The target is the XisI protein from Cyanophyceae.

Target sequence: MDKVDKYGEIIQKVIQEYAGDRYTRKDVDRELIFDTKNHHYQIVNVGWEGDRRVYGCVLHFDIKGEKIWLQYNGTEIDFAEELVKAGVAHQDIVISFHSPFMRQFTEYSIG

Starting nanobody (VHH), numbered sequentially along the chain: EVQLVESGGGLVQPGGSLTLSCAASGFAVSKNLMAWYRQAPGKKRELVAGINSKGVIKYMDSVKGRFTISRDNAKNSVYLQMNSLRAEDTAVYYCARVIISTKRNLIYHHWGQGTLVTVSS

Predicted starting complex, target first:
Amino acid sequence: MDKVDKYGEIIQKVIQEYAGDRYTRKDVDRELIFDTKNHHYQIVNVGWEGDRRVYGCVLHFDIKGEKIWLQYNGTEIDFAEELVKAGVAHQDIVISFHSPFMRQFTEYSIG
Amino acid sequence: EVQLVESGGGLVQPGGSLTLSCAASGFAVSKNLMAWYRQAPGKKRELVAGINSKGVIKYMDSVKGRFTISRDNAKNSVYLQMNSLRAEDTAVYYCARVIISTKRNLIYHHWGQGTLVTVSS
């Protein structure tokens, strides 16, 4: 199994473990959006709270250039470290929402 | 109580030098990412230089080779030596403790009050 396919499987497993908890928000769906061909992986909340539209990204990973890009993390879970625990090397993870300058201060990849 | 107090700003001619100081209290500079930022009138605050707890030092491209960040852990202080100053370096300079988070897309700053550097002939 090539590295990119392995990383895609890891991302899906990490997302599914997070999303596997009982979801109890009435009228709001937690949609798992997996493009395994082009390697885009998201959780999106979609629905309503009363008259209020709920639409937003909870979590977004891409695979680009054999590296996992954490594009968005709206949770309290350190998903970069969850990837490391699952076997991804620090240098294969890019924290996209940190500027390239700030990435230089962490053990994660610049890009 | 976290406090950062900058000093050392002033008026200087192009080509001149200044040393900025940042005295910290309420936390150890040695255990934190410390950074200098600057803000020119009408512009957004921009990161100039940083030093992390492991001693990794990085600079923005336009100051590289002219500015040097350092720290003195015994005095709990951070410094910015600025050489070969140019008019474009004119700004209020801020010391910051920067907390990088991989959660909730967050970076937190604890800011000092700022110190003005004016480079003018």
């Amino acid at each position: 199994m090539d590295k990119v396919d392995k990383y895609g499987e890891i991302i899906q497993k990490v997302i599914q473990e997070y999303a596997g908890d009982r979801y109890t928000r009435k009228d709001v769906d937690r949609e798992l959006i997996f493009d395994t061909k082009n390697h885009h992986y998201q959780i999106v909340n979609v629905g309503w709270e009363g008259d209020r539209r709920v639409y937003g990204c909870v979590l977004h990973f891409d695979i680009k250039g054999e590296k996992i890009w954490l594009q968005y993390n709206g949770t309290e879970i350190d998903f970069a470290e969850e990837l490391v625990k699952a076997g991804v090397a620090h240098q294969d993870i890019v924290i996209s929402f940190h500027s390239p300058f700030m990435r230089q201060f962490t053990e994660y990849s610049i890009g | 109580e976290v406090q950062l107090v900058e000093s050392g700003g002033g008026l200087v001619q192009p080509g001149g030098s200044l040393t900025l100081s940042c005295a910290a209290s309420g936390f150890a500079v040695s255990k934190n990412l410390m950074a200098w930022y600057r803000q020119a009138p009408g512009k957004k605050r921009e990161l100039v230089a940083g030093i992390n707890s492991k001693g990794v030092i990085k600079y923005m491209d336009s100051v590289k080779g002219r500015f040097t960040i350092s720290r003195d852990n015994a005095k709990n202080s951070v410094y910015l030596q600025m050489n070969s100053l140019r008019a474009e370096d004119t700004a209020v300079y801020y010391c910051a403790r920067v907390i990088i988070s991989t959660k909730r897309n967050l970076i937190y700053h604890h800011w000092g009050q700022g110190t003005l550097v004016t480079v003018s002939s």

Every structure and binding outcome described here was predicted by computation, and none was measured.

## Step 1: position 50

Changing the binder's glycine 50 to arginine, in CDR2, gave a variant that scored far below the starting design. Gly50 had just grazed the target's Phe105, and with arginine the nanobody could not be placed reliably. A long, charged side chain probably fitted poorly beside that aromatic ring.

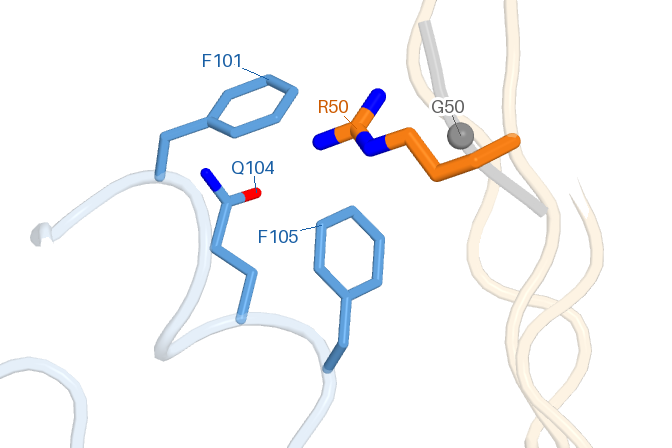
Glycine 50 to arginine, with the old residue in gray, the new one in orange and the target's Phe101, Gln104 and Phe105 in blue. Dashes in these pictures mark polar contacts in a single prediction; the discussion ignores those that don't recur across predictions.

## Step 2: position 101

The CDR3 substitution serine 101 to glutamine scored about level with the start, which remained the current lead. Both residues hydrogen-bonded to the target's His98 through their backbone, which may explain the tolerance. Elsewhere, binder Asn52 lost its hydrogen bond to target Phe105 and binder Lys103 left target Asp78, at no evident cost.

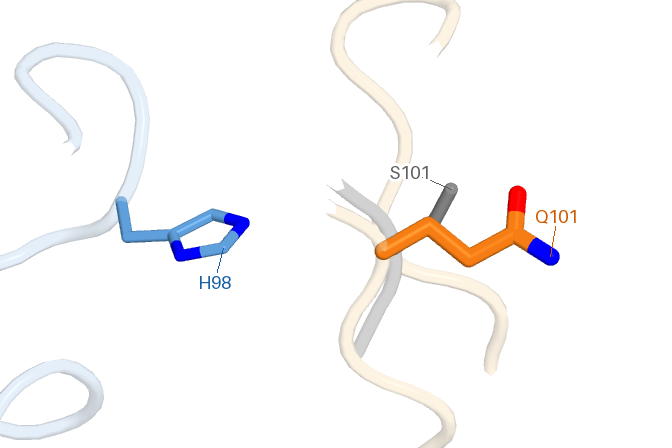
Serine 101 to glutamine, beside the target's His98.

## Step 3: position 33

With leucine 33 to tryptophan in CDR1, the design scored far below the current lead. Leu33 had rested against the target's Phe105, whereas the variant had no dependable binding pose. The indole ring may have been too bulky for that space.

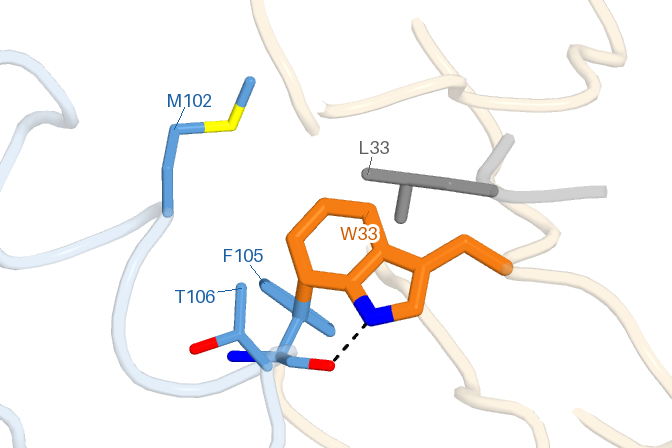
Leucine 33 to tryptophan, with target residues Met102, Phe105 and Thr106.

## Step 4: position 100

Isoleucine 100 to leucine, in CDR3, scored above the current lead and replaced it. Both side chains lay against the target's His98 and Met102, but the binder's framework gained contacts: Leu47 with target Met102, and Met60 with target Phe101. Leucine branches one carbon farther from the backbone than isoleucine, which may have let the neighboring hydrophobic surfaces settle closer together.

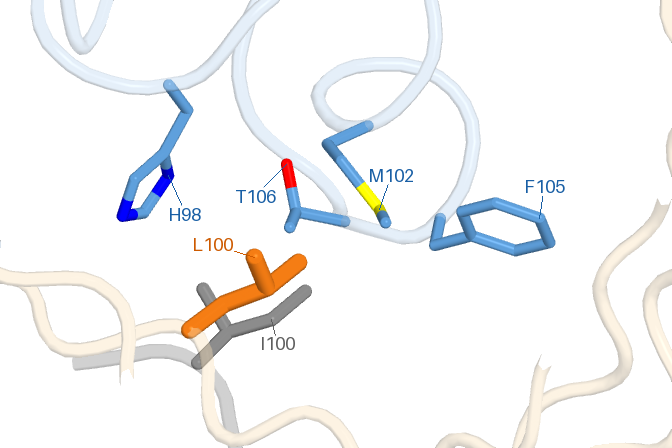
Isoleucine 100 to leucine, with the target's His98, Met102, Phe105 and Thr106.

## Step 5: positions 100, 101 and 107

This step combined leucine 100 to phenylalanine, serine 101 to asparagine and isoleucine 107 to phenylalanine in CDR3, and it scored below the current lead. Binder Phe100 kept target His98 but traded Met102 for Thr106, while Asn101 retained the backbone bond to His98. Binder Phe107 reached the target's His98, Ser99 and Met102, where isoleucine had only brushed Phe97.

The binder also lost Asn52's hydrogen bond to target Phe105, Lys54's salt bridge to target Glu107 and Met60's contact with target Phe101. The added bulk may have shifted the nanobody, though no single substitution could be blamed from this step.

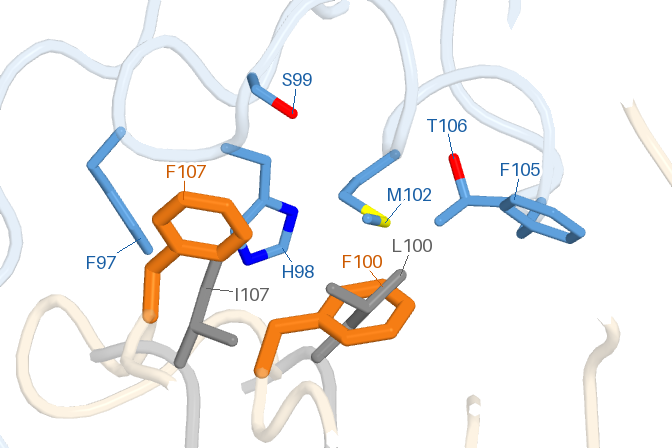
Leucine 100 to phenylalanine and isoleucine 107 to phenylalanine, with target residues including His98, Ser99, Met102 and Thr106.

## Step 6: position 100

Leucine 100 to tryptophan scored below the current lead. The new ring kept leucine's target partners, His98 and Met102, and added Thr106. However, binder Leu47 came away from target Met102, and the polar links from binder Asn52 and Lys54 disappeared. A large ring here seemed to gain local contact at the expense of the surrounding fit.

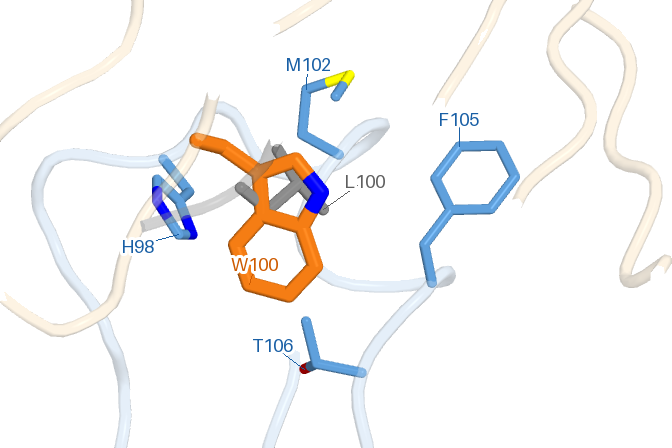
Leucine 100 to tryptophan, shown with target His98, Met102, Phe105 and Thr106.

## Step 7: position 107

On its own, isoleucine 107 to phenylalanine scored on a par with the current lead and was not kept. A glancing contact with the target's Phe97 became packing against its His98, Ser99 and Met102, while binder Met60 lost target Phe101. The extra packing brought no net predicted benefit, and the result suggested that the drop in step 5 involved the other two substitutions.

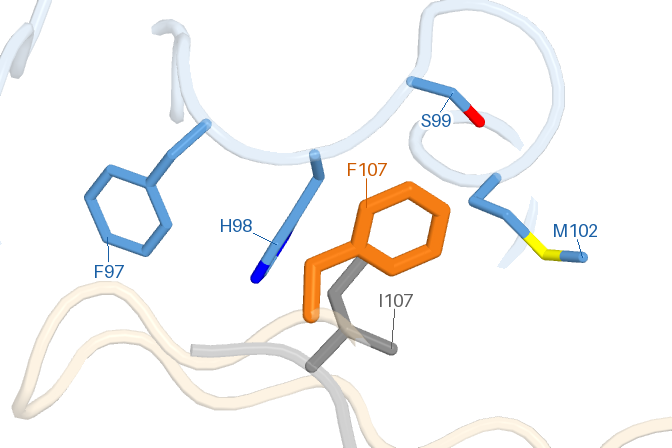
Isoleucine 107 to phenylalanine, with the target's Phe97, His98, Ser99 and Met102.

## Step 8: position 105

A variant carrying asparagine 105 to isoleucine, in CDR3, scored below the current lead. Asn105 had nestled against the target's Tyr72 and Phe97 and shared a backbone-to-backbone hydrogen bond with its Asn73. Isoleucine only skimmed Asn73 and Phe97. Asparagine may have supported the loop shape that let the two backbones pair.

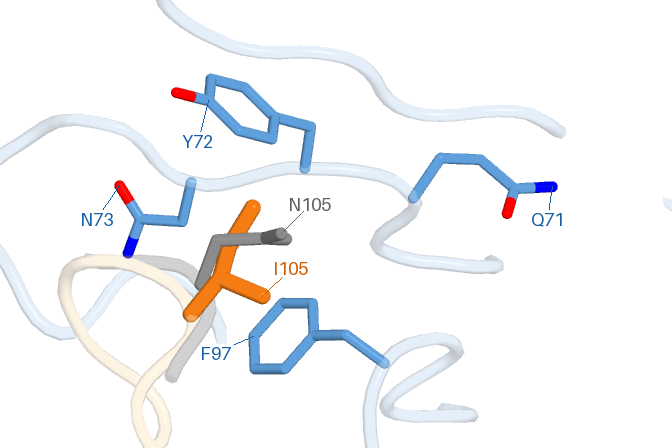
Asparagine 105 to isoleucine, with target residues Gln71, Tyr72, Asn73 and Phe97.

## Step 9: positions 33, 52 and 102

Together, leucine 33 to isoleucine, asparagine 52 to isoleucine and threonine 102 to lysine, one in each CDR, scored far below the current lead. No trustworthy pose emerged. Previously, binder Leu33 and Asn52 had both met target Phe105, with Asn52 hydrogen-bonding to its backbone, something an isoleucine side chain cannot do. Binder Thr102 had bonded to the target's Asn73 and Asp78 and touched its Ile95. Any of these changes could have contributed.

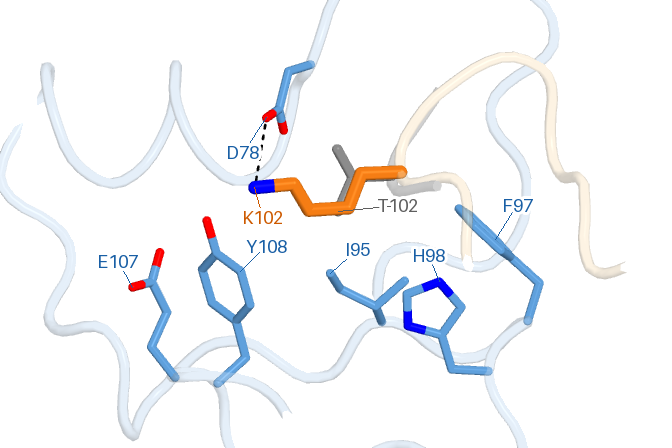
Threonine 102 to lysine, with target residues including Asp78, Ile95, Phe97 and Tyr108.

## Step 10: position 33

Changing leucine 33 to glycine put the score far below the current lead's. This removed the side chain that had met the target's Phe105, and the binding pose became uncertain. Taken with the tryptophan result, it suggested a need for a medium-sized hydrophobic residue here.

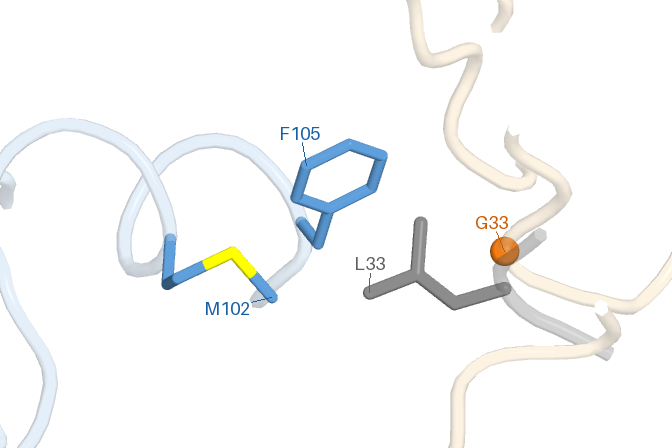
Leucine 33 to glycine, with the target's Met102 and Phe105.

## Step 11: position 105

Asparagine 105 to tryptophan scored below the current lead. Tryptophan found no consistent partner, giving up asparagine's contacts with target Tyr72, Asn73 and Phe97, and binder Met60 also left target Phe101. As with isoleucine, hydrophobic bulk apparently could not replace the fit of the small amide, despite the aromatic neighbors.

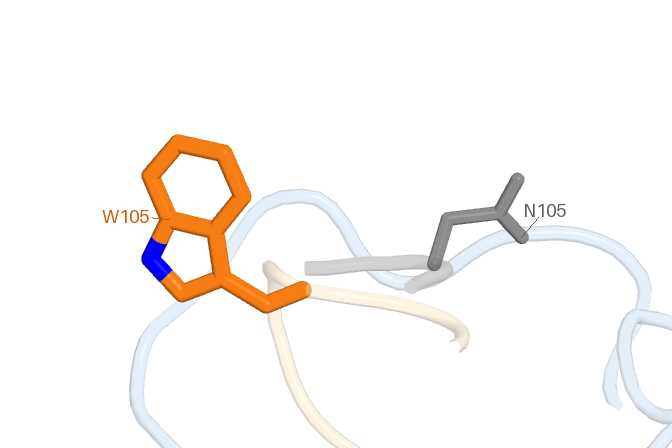
Asparagine 105 to tryptophan, with the old binder laid onto the new pose.

## Step 12: positions 58, 100 and 104

Lysine 58 to phenylalanine in CDR2, combined with leucine 100 to tyrosine and arginine 104 to threonine in CDR3, scored far below the current lead. The complex could not be modelled with confidence. In the lead, binder Lys58 had lain along target Phe101, Gln104 and Phe105, and binder Leu100 against His98 and Met102. Binder Arg104 had paired its backbone with target Asn73 and Thr75 and formed a salt bridge with Glu76. Threonine cannot supply that charge, but its effect was not separated from those of the two new rings.

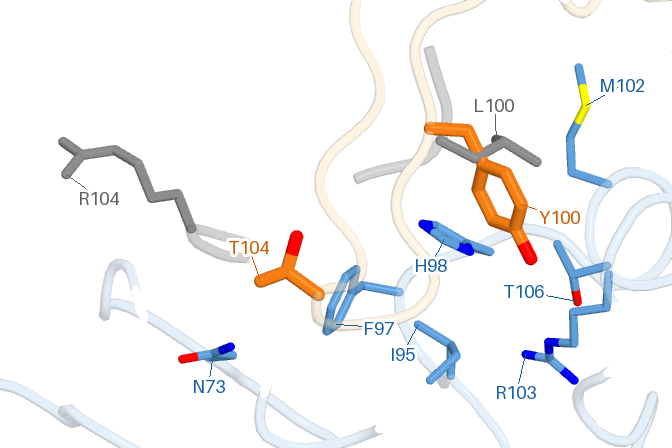
Arginine 104 to threonine and leucine 100 to tyrosine, laid onto the earlier design's pose, with target residues including Asn73, Phe97, His98 and Met102.

## Step 13: positions 102, 106 and 109

Three CDR3 substitutions, threonine 102 to isoleucine, leucine 106 to glutamine and histidine 109 to glutamate, jointly scored above the current lead, and all were carried forward. Binder Ile102 kept the backbone bond to target Asn73 and the contact with Ile95. It gave up threonine's hydrogen bond to target Asp78 and instead pressed against Asp78, Ala80 and Tyr108.

Binder residue 106 stayed at the margin of the interface, and residue 109 had no lasting contact in either form. Broader packing at 102 was thus a plausible explanation, although it was not tested alone.

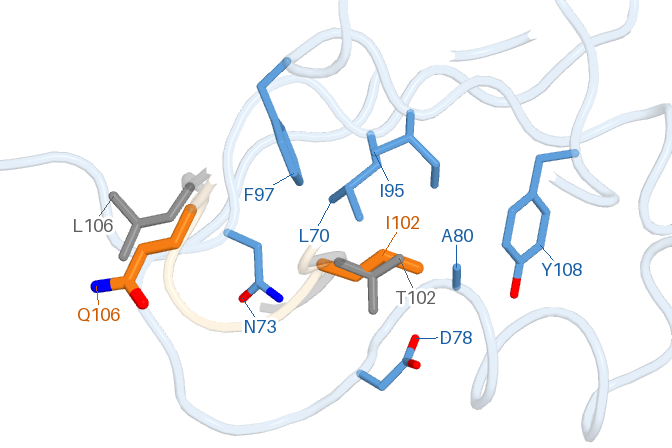
Threonine 102 to isoleucine and leucine 106 to glutamine, with target residues including Asn73, Asp78, Ala80, Ile95 and Tyr108.

## Step 14: position 106

With glutamine 106 to glycine, the design scored above the current lead and took its place. Glutamine had hardly reached the target's His98, whereas glycine made a backbone hydrogen bond to it. Glycine's flexibility probably allowed the loop to turn toward that residue. The gain came despite lost packing between binder Ile102, Lys103 and Ile107 and target Tyr108, Asp78 and His98, respectively.

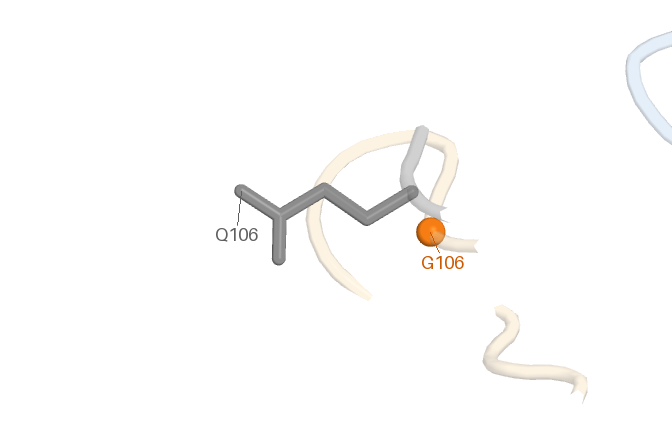
A close-up of glutamine 106 to glycine in the binder.

## Step 15: positions 33, 50 and 59

The combination of leucine 33 to valine in CDR1 with glycine 50 to isoleucine and tyrosine 59 to phenylalanine in CDR2 scored far below the current lead. The shorter Val33 scarcely reached target Phe105, while binder Ile50 now sat against that ring and target Met102. Binder Phe59 lost tyrosine's faint contact with target Phe101, and binder Leu47 parted from Met102. This rearranged hydrophobic patch may have fitted less well, but the individual effects were unresolved.

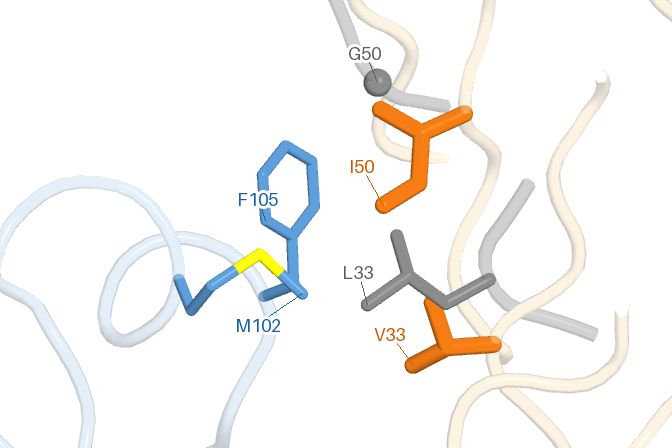
Glycine 50 to isoleucine and leucine 33 to valine, with the target's Met102 and Phe105.

## Step 16: position 101

Serine 101 to asparagine, made alone, scored below the current lead. The backbone bond to target His98 persisted, and binder Ile102 and Lys103 regained target Tyr108 and Asp78. The contacts did not explain the decline.

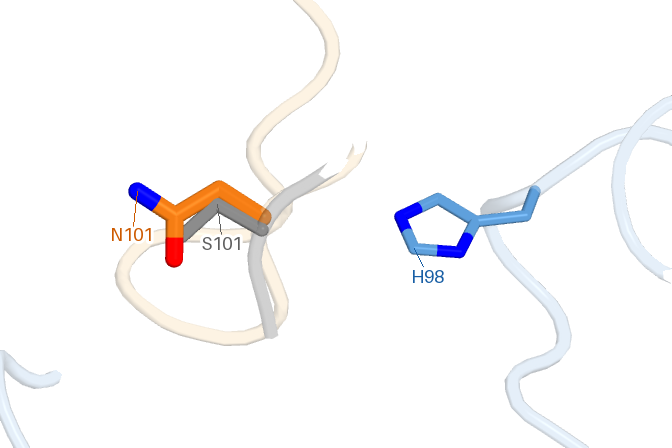
Serine 101 to asparagine, next to the target's His98.

## Step 17: position 58

Lysine 58 to serine left the score essentially unchanged, so the current lead stood. Serine still met the target's Phe101 and Phe105, and it replaced lysine's packing against target Gln104 with a hydrogen bond. Neither length nor positive charge appeared essential at this CDR2 position.

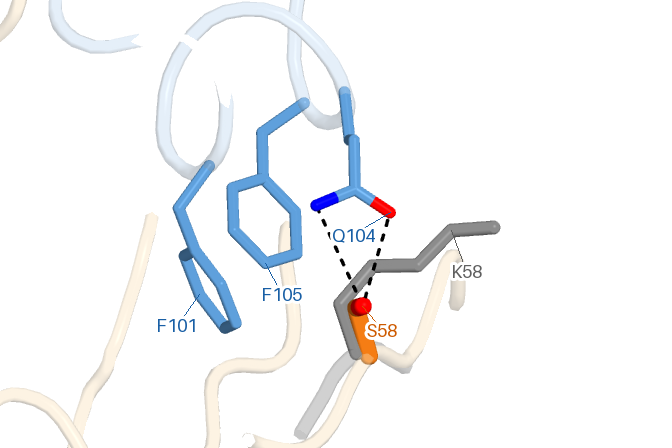
Lysine 58 to serine, with target residues Phe101, Gln104 and Phe105.

## The resulting design

The best design overall was the lead from step 14, which scored far above the start and had a confidently predicted interface. It carried isoleucine 100 to leucine, threonine 102 to isoleucine, leucine 106 to glycine and histidine 109 to glutamate.

Final sequence: EVQLVESGGGLVQPGGSLTLSCAASGFAVSKNLMAWYRQAPGKKRELVAGINSKGVIKYMDSVKGRFTISRDNAKNSVYLQMNSLRAEDTAVYYCARVILSIKRNGIYEHWGQGTLVTVSS

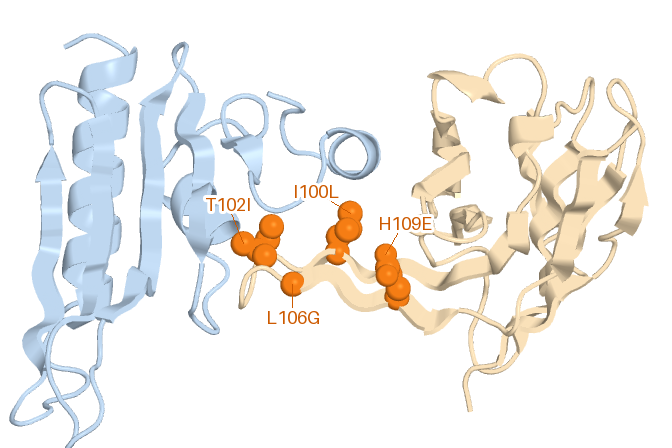
The whole final complex, with the target in pale blue, the binder in pale orange and the side chains that differ from the start as orange spheres.

## What the predictions favored

The predictions favored a binder that covered two areas of XisI. The hydrophobic patch of target Phe101, Met102 and Phe105 was met by binder Leu33, Leu47, Asn52, Lys58, Val98 and Leu100. Leucine was the preferred residue among those tried at 33 and 100, glycine was preferred at 50, and 58 accepted lysine or serine.

The second area, around target residues 72 to 80 and 95 to 98, was held by CDR3, largely through backbone hydrogen bonds. There the favored binder had serine at 101, arginine at 104 opposite target Glu76, asparagine at 105 and a flexible glycine at 106. It also had hydrophobic isoleucine at 102, although the evidence for 102 and 104 came only from combined substitutions.

The changes to avoid, by these predictions, were tryptophan or glycine at binder position 33, arginine at 50, aromatic rings at 100, asparagine at 101 and bulky hydrophobic residues at 105. Modest side chains that preserved backbone pairing generally fared better than large ones that simply touched more of the target.